Researcher: Our target is the protein component of ribonuclease P from Magnetovibrio sp., and we start from a minibinder of 65 residues.

Target: MPTVQSNSVTITRLKRRSDFVSITRRGQKWATPGLVLQSHRRKGAETTSRDGIRVGFTVTKKVGNAVIRNRARRRLKAVAGDIIATHGQDLTDYVLIGRAGTLKRPYALLVSDLKTAMQRLNAYRA

Starting binder: ETLIEKYVKRGEIMDLEDLSIEELDSHIRKAKKLLKEDKTASKDAVDKLKNFIYMLEFAKELKEQ

The predicted pose of the binder on its target:
Amino acid sequence: MPTVQSNSVTITRLKRRSDFVSITRRGQKWATPGLVLQSHRRKGAETTSRDGIRVGFTVTKKVGNAVIRNRARRRLKAVAGDIIATHGQDLTDYVLIGRAGTLKRPYALLVSDLKTAMQRLNAYRA
Amino acid sequence: ETLIEKYVKRGEIMDLEDLSIEELDSHIRKAKKLLKEDKTASKDAVDKLKNFIYMLEFAKELKEQ
């Protein structure tokens, strides 16, 4: 694969509940009006995983029914897509958690929330 | 070190999952009161206290689902 000043990092989706629980136990958290970000940088024995960046999305039940929660999840995926690809750190897990404010907050402010949370957790690659 | 800074440091090591809803509500009230009354803290400390309030509210949301 040709590389020209490459920042190519594999980004995969966290899907299993056990993965989310593990990150919740070990990761650092930053809450914003539009989302909660959890991050965990993998080190030592954890680096035997070869999945560069892993991103997960979950939404609390207080947001609404399944239809409403899926809407919130899709919003979080949209916000995360470019931001994690551009500014995500290698060997780092990110979980974006939807909360009551996720659907009401303007899209641009959700983007700002994610960037701020990443910076606060020292998980933002310049 | 301000009262906000001390409280934020305490909150950073607190296991919110182990707190009852009543304890979470007590901390939310205390943190909001401190945010309202203490105007001497740095912007960084204030932002961290606001984050702590959001974290407490989120922990409460999780217990109610």
């Amino acid at each position: 694969m040709p590389t020209v000043q490459s920042n190519s990092v594999t980004i995969t989706r966290l899907k299993r509940r056990s993965d989310f629980v593990s990150i919740t136990r070990r990761g650092q958290k930053w809450a914003t009006p539009g989302l909660v970000l959890q991050s965990h940088r993998r080190k030592g024995a954890e680096t035997t995983s070869r999945d560069g960046i892993r991103v997960g999305f979950t939404v609390t039940k207080k947001v609404g029914n399944a239809v409403i929660r899926n809407r919130a999840r899709r919003r979080l995926k949209a916000v995360a897509g470019d931001i994690i690809a551009t500014h995500g750190q290698d060997l780092t897990d990110y979980v974006l958690i939807g909360r009551a404010g996720t659907l009401k907050r303007p899209y641009a402010l959700l983007v700002s929330d994610l960037k701020t949370a990443m910076q606060r957790l020292n998980a933002y690659r310049a | 070190e301000t009262l906000i800074e001390k409280y934020v440091k305490r909150g950073e090591i607190m296991d919110l999952e182990d707190l009852s809803i009543e304890e979470l509500d007590s901390h939310i009230r205390k943190a909001k009161k401190l945010l309202k009354e203490d105007k001497t803290a740095s912007k960084d400390a204030v932002d961290k206290l606001k984050n702590f309030i959001y974290m407490l509210e989120f922990a409460k949301e999780l217990k109610e689902q």

What is the site like?

Modeller: The target offers a largely nonpolar patch of Trp30, Ala31, Thr32, Pro33, Val36, Thr60 and Ile97, mostly on strands, alongside the positively charged Lys29, Lys61, Lys62, Arg99 and Arg120. The binder meets it with helix 3 and its tail. The structures and effects on binding here are a prediction model's plausible guesses, not measurements. Each trial modifies the parent, meaning the best binder so far, and is compared with it.

Researcher: What does Tyr7 to Leu do?

Modeller: It is about level by the score, so the parent stays. Neither side chain at this helix 1 position makes lasting contact with the target.

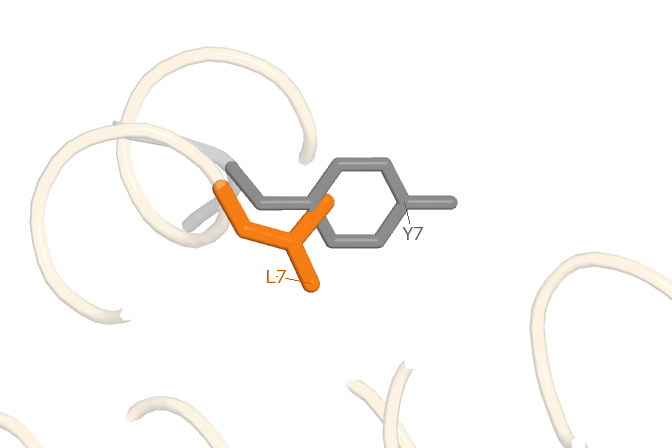
Tyr7 to Leu, with the old side chain gray and the new one orange; target residues, blue in other close-ups, are too distant to draw. Dashes in these pictures mark polar contacts in a single prediction; the text counts only contacts that most of the models share.

Researcher: And Glu17 to Thr, Phe58 to Leu and Glu61 to Gln?

Modeller: That combination is predicted to destabilize the complex. In the parent, Phe58 rests against target Val36, Thr60 and Ile97, and Glu61 forms a salt bridge with target Arg99, while loop residue Glu17 has no regular partner. The variant cannot be placed reliably, but losing both a ring and a charge pair is a plausible cause.

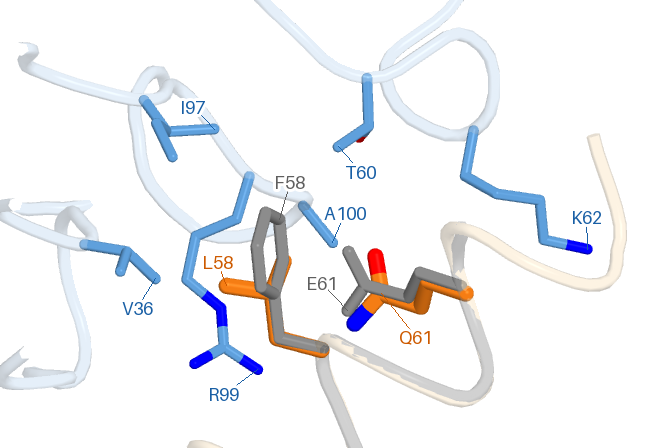
Glu61 to Gln and Phe58 to Leu, overlaid on the parent's pose, near target Val36, Thr60, Ile97 and Arg99.

Researcher: What about Glu17 to Leu, Met55 to Phe and Phe58 to Thr?

Modeller: The modelled interaction gets weaker, and the binder's placement becomes uncertain. Flexible Met55 lies against target Lys29 and Ala31, where a rigid ring may fit poorly. Threonine may also be too small to cover Phe58's patch. The trial does not separate these effects.

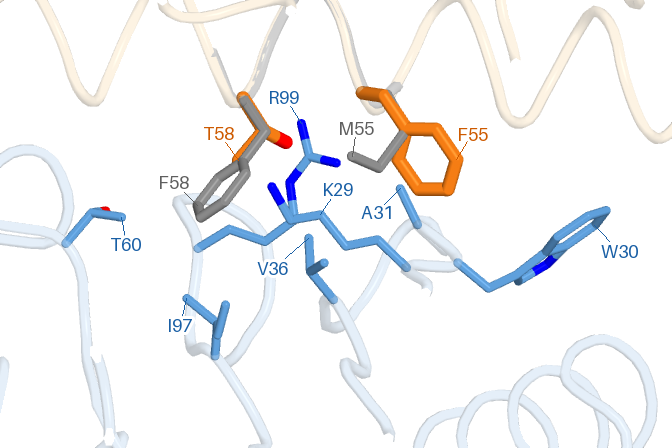
Met55 to Phe and Phe58 to Thr, overlaid on the parent's pose, near target Lys29, Ala31, Val36 and Ile97.

Researcher: How do Asp47 to Glu, Leu62 to Tyr and Gln65 to Met fare?

Modeller: They are inferior by the score, with no dependable pose. The parent's Asp47 pairs with target Arg120, Leu62 grazes target Thr60, and Gln65 hydrogen bonds to the backbone of target Lys61. Methionine lacks glutamine's hydrogen-bonding amide, and glutamate changes the acid's reach; either could matter.

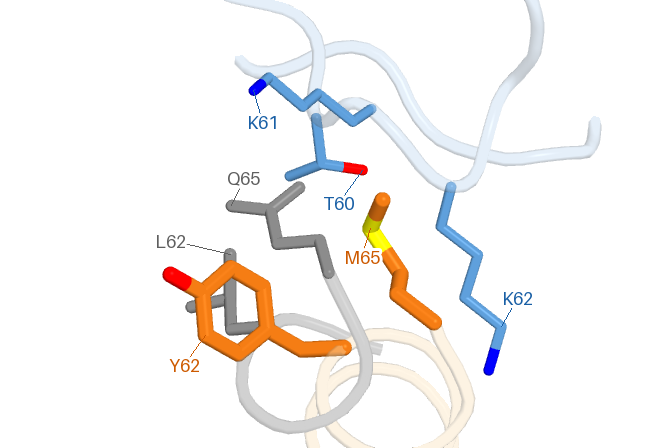
Gln65 to Met and Leu62 to Tyr beside target Thr60, Lys61 and Lys62.

Researcher: And Glu17 to Ile, Tyr54 to Ala and Phe58 to Met?

Modeller: This variant is inferior by the score too. Tyr54 normally covers target Ala31, Thr32 and Pro33. Removing its ring along with Phe58's probably sacrifices much of the buried surface, though the new arrangement is too uncertain to confirm that.

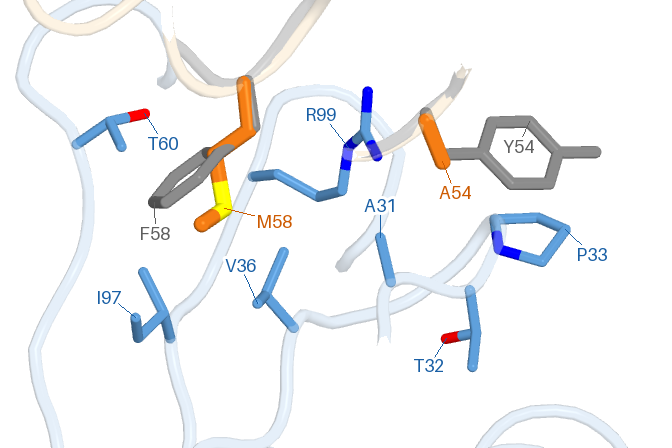
Phe58 to Met and Tyr54 to Ala, overlaid on the parent's pose, near target Ala31, Pro33, Val36 and Ile97.

Researcher: What happens with Phe58 to Tyr alone?

Modeller: The modelled interaction gets stronger, and this becomes the parent. Tyrosine keeps the ring against target Val36, Thr60 and Ile97. Its hydroxyl may suit the partly polar surroundings, but the unchanged partners leave the reason open.

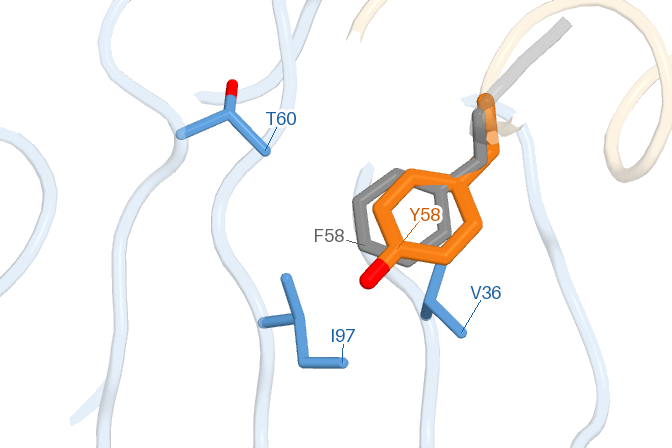
Phe58 to Tyr against target Val36, Thr60 and Ile97.

Researcher: What about Tyr54 to Phe with Glu64 to Lys?

Modeller: The pair is predicted to destabilize the complex greatly, leaving no trustworthy pose. Glu64 forms a salt bridge with target Lys62, so lysine could turn attraction into repulsion. Position 54, whose backbone hydrogen bonds to target Arg99 in this parent, loses only its hydroxyl, but that may contribute too.

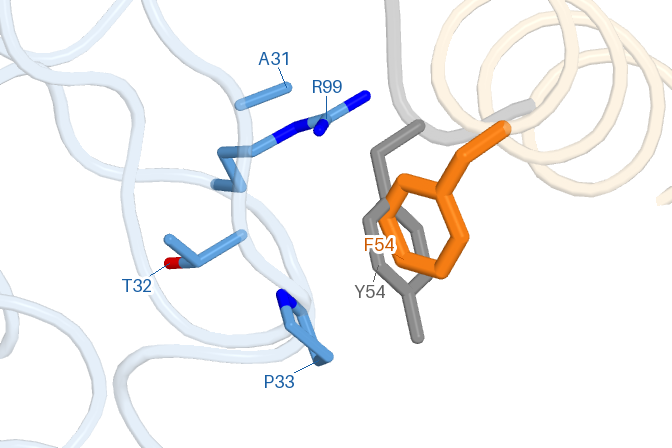
Tyr54 to Phe beside target Ala31, Thr32, Pro33 and Arg99.

Researcher: And Leu19 to Asp, Ser20 to Asp and Gln65 to Glu?

Modeller: The result is far inferior by the score, and its placement is unclear. Unlike glutamine, a glutamate side chain cannot donate a hydrogen bond to target Lys61's backbone. Positions 19 and 20 have no consistent target contact in the parent, but adjacent acids might disturb their loop.

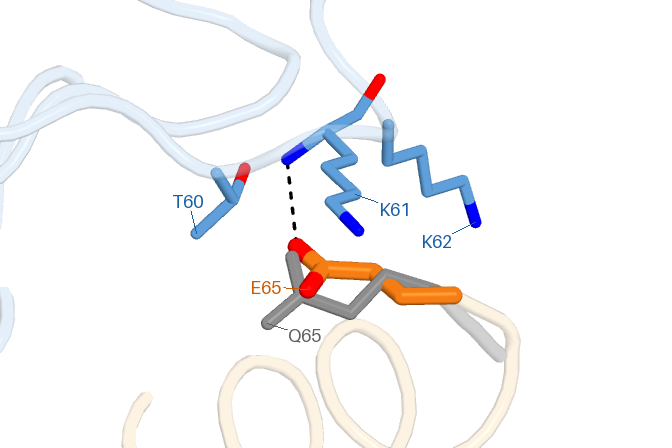
Gln65 to Glu beside target Thr60, Lys61 and Lys62.

Researcher: What comes of Glu57 to Gln and Glu64 to Gln?

Modeller: Together they are predicted to stabilize the complex, and both carry forward. Each trades a salt bridge for a hydrogen bond to the same partner: Gln57 to target Arg99, and Gln64 to target Lys62. Neutral amides may cost less to pull away from water, so a positive partner need not demand an acid.

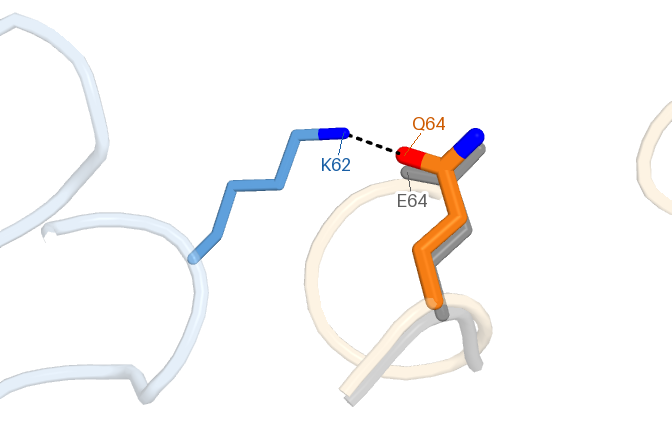
Glu64 to Gln beside target Lys62.

Researcher: How about Asn51 to Ile, Met55 to Tyr and Glu61 to Gln?

Modeller: The modelled interaction gets much weaker, without a reliable pose. Asn51 sits against target Trp30 and hydrogen bonds to target Ala31's backbone, which an isoleucine side chain cannot do. Glu61, here also bonded to target Ala100's backbone, gives up the charge that pairs with target Arg99. Tyrosine may crowd Met55's place. Any of these could be responsible.

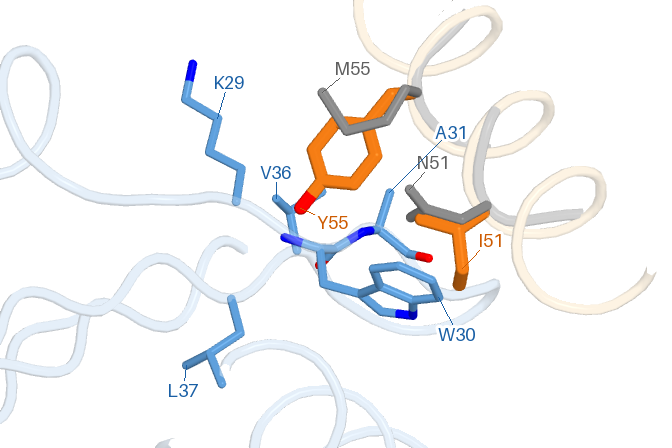
Met55 to Tyr and Asn51 to Ile, overlaid on the parent's pose, near target Lys29, Trp30 and Ala31.

Researcher: And Asp44 to Asn, Lys48 to Phe and Tyr58 to Ala?

Modeller: By the score, that set is inferior. Asn44 loses the salt bridge to target Arg120, and Ala58 leaves the nonpolar patch, merely brushing target Arg99. The binder shifts, bringing Phe48 against target Trp30 and Leu121, and Glu17 against target Thr60. These gains apparently fail to repay the losses.

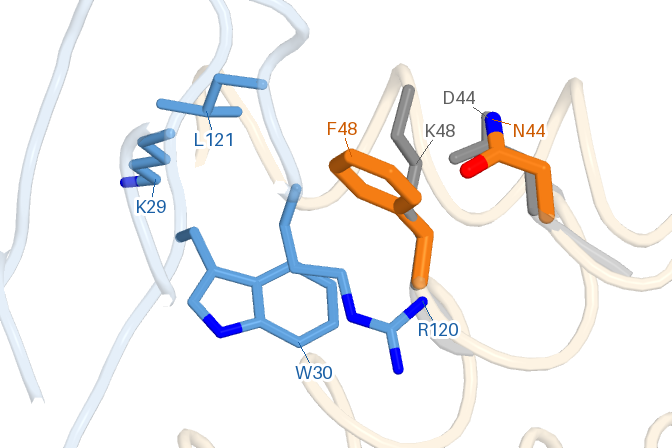
Lys48 to Phe and Asp44 to Asn, with the parent overlaid on the new pose, near target Trp30, Arg120 and Leu121.

Researcher: What does Tyr54 to Trp do by itself?

Modeller: It is predicted to destabilize the complex severely. Tyrosine fits against target Ala31, Thr32 and Pro33, whereas the tryptophan variant has no convincing placement. Being aromatic is evidently not enough here, and the larger double ring may not fit.

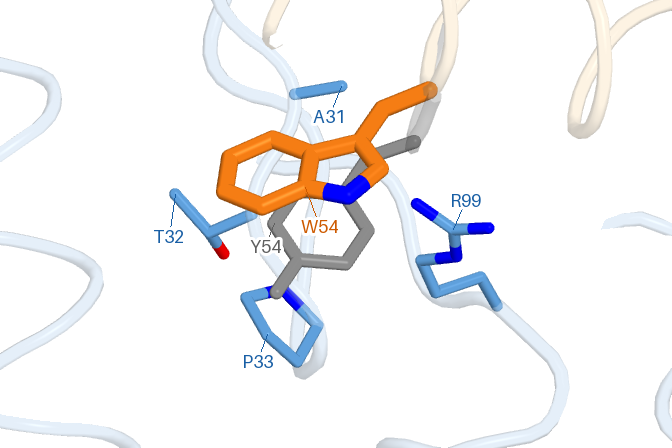
Tyr54 to Trp beside target Ala31, Thr32, Pro33 and Arg99.

Researcher: What about Ile13 to Arg, Leu34 to Ile and Lys43 to Gln?

Modeller: This design is superior by the score and becomes the parent. Positions 13 and 34, in helices 1 and 2, hold no steady contact with the target before or after. Lys43 in helix 3 skims target Arg120, and glutamine does not. Relief of charge repulsion is possible, but no single substitution can take the credit.

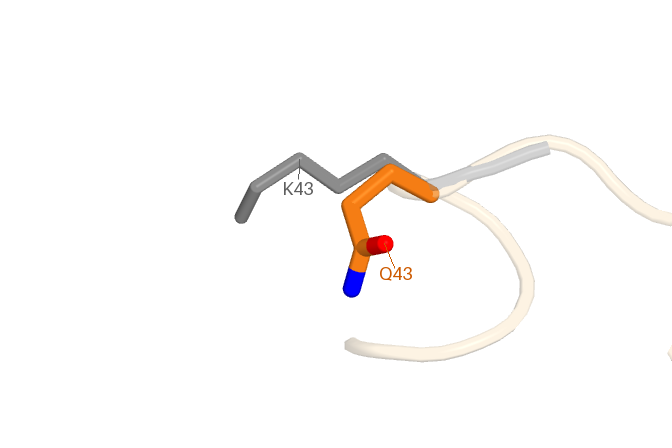
Lys43 to Gln, with no target residue near enough to draw.

Researcher: And Lys6 to Arg, Tyr7 to Glu and Asp15 to Lys?

Modeller: With these, the modelled interaction gets stronger, and all three are kept. They lie in helix 1 and the following loop, with no persistent target partners in either design, so the contacts do not explain the gain.

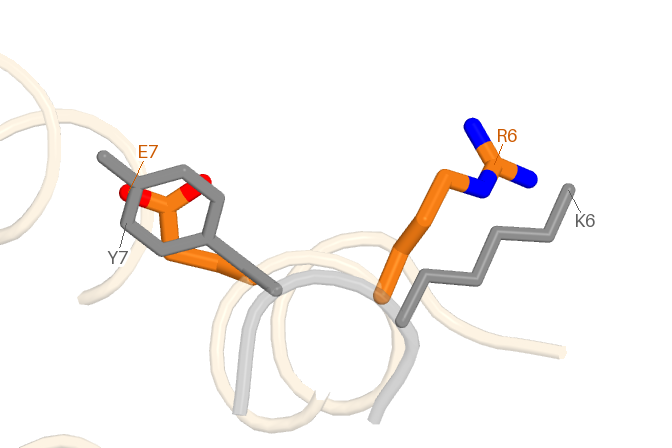
Lys6 to Arg and Tyr7 to Glu, with no target residue close enough to show.

Researcher: How does Lys48 to Gly fare?

Modeller: It is far inferior by the score. Lysine only grazes target Trp30 and Arg120, and glycine keeps the first of those touches. Further along, Gln57 loses its hydrogen bond to target Arg99. Glycine favors helices poorly, so it may loosen the helix that carries the interface.

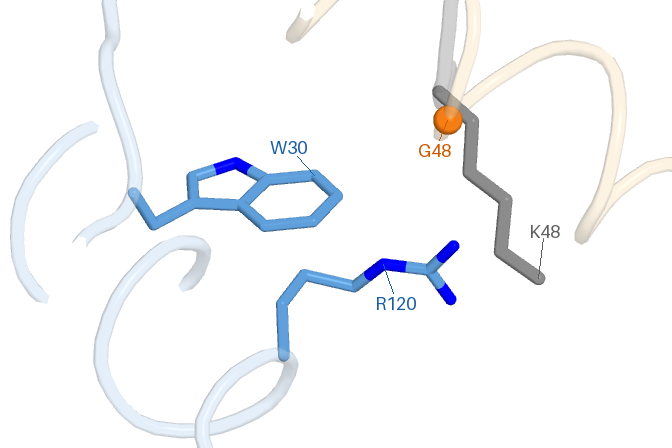
Lys48 to Gly beside target Trp30 and Arg120.

Researcher: What about Glu17 to Gly, Gln43 to Lys and Gln57 to Glu?

Modeller: They are predicted to destabilize the complex markedly. The binder adopts a different pose, in which Glu57 pairs with target Lys62 rather than Arg99, and Gly17 lightly touches target Thr24 and Arg25. Position 43 stays without a partner. Two substitutions undo parts of earlier gains, but a more flexible loop could also contribute.

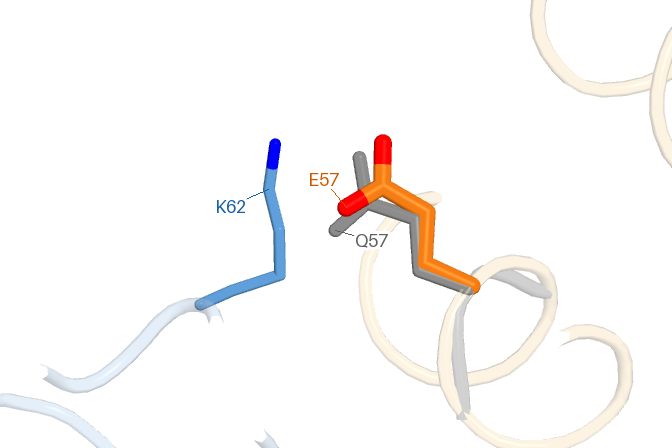
Gln57 to Glu, with the parent overlaid on the new pose, beside target Lys62.

Researcher: And Tyr54 to Gln, Gln57 to Leu and Tyr58 to Leu?

Modeller: The modelled interaction becomes much weaker. Gln54 hydrogen bonds to target Arg99 but rests only on target Ala31, Leu58 retains only target Ile97, and Leu57 loses its predecessor's hydrogen bond. Glu61 and Gln64 also lose their links to target Arg99 and Lys62, respectively. New contacts form elsewhere, but seemingly too little to compensate.

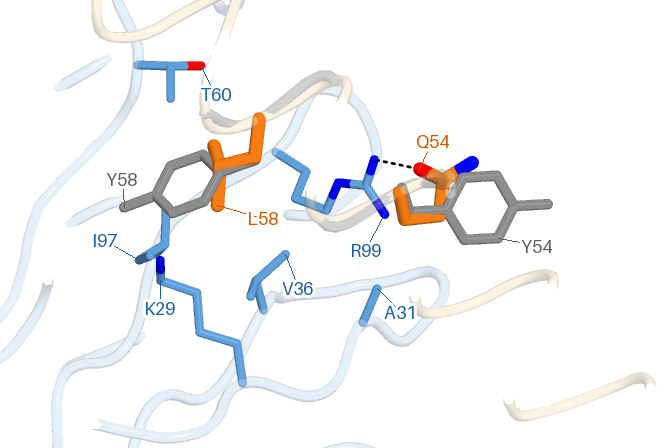
Tyr54 to Gln and Tyr58 to Leu, with the parent overlaid on the new pose, near target Ala31, Val36, Ile97 and Arg99.

Researcher: Which design is best overall?

Modeller: It combines Phe58 to Tyr, Glu57 to Gln, Glu64 to Gln, Ile13 to Arg, Leu34 to Ile, Lys43 to Gln, Lys6 to Arg, Tyr7 to Glu and Asp15 to Lys. It is far superior to the start by the score, and its interface is predicted with confidence.

Final binder: ETLIEREVKRGERMKLEDLSIEELDSHIRKAKKILKEDKTASQDAVDKLKNFIYMLQYAKELKQQ

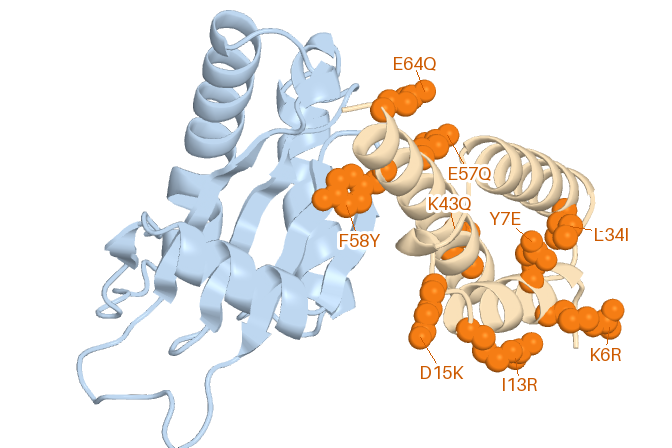
The final complex, with the target pale blue, the binder pale orange and side chains that differ from the start as orange spheres.

Researcher: So what does this target want from a binder?

Modeller: The predictions favor a helix that lays two tyrosines on the nonpolar patch: Tyr54 on target Ala31, Thr32 and Pro33, and Tyr58 on target Val36, Thr60 and Ile97. Single substitutions support tyrosine over tryptophan at 54 and over phenylalanine at 58. Nearby, Asn51 supplies an amide for target Ala31's backbone, and Met55 supplies flexible packing.

For the positive residues, they favor a mix of acids and amides: Asp44 and Asp47 for target Arg120, Glu61 and Gln57 for target Arg99, Gln64 for target Lys62, and Gln65 for target Lys61's backbone. These preferences, like those at 51 and 55, rest on contacts and grouped substitutions, so they are less certain.

They argue against glycine at binder position 48 and tryptophan at 54. More tentatively, they disfavor nonaromatic side chains at 54 or 58, removing Glu61's charge, and placing a lysine opposite target Lys62.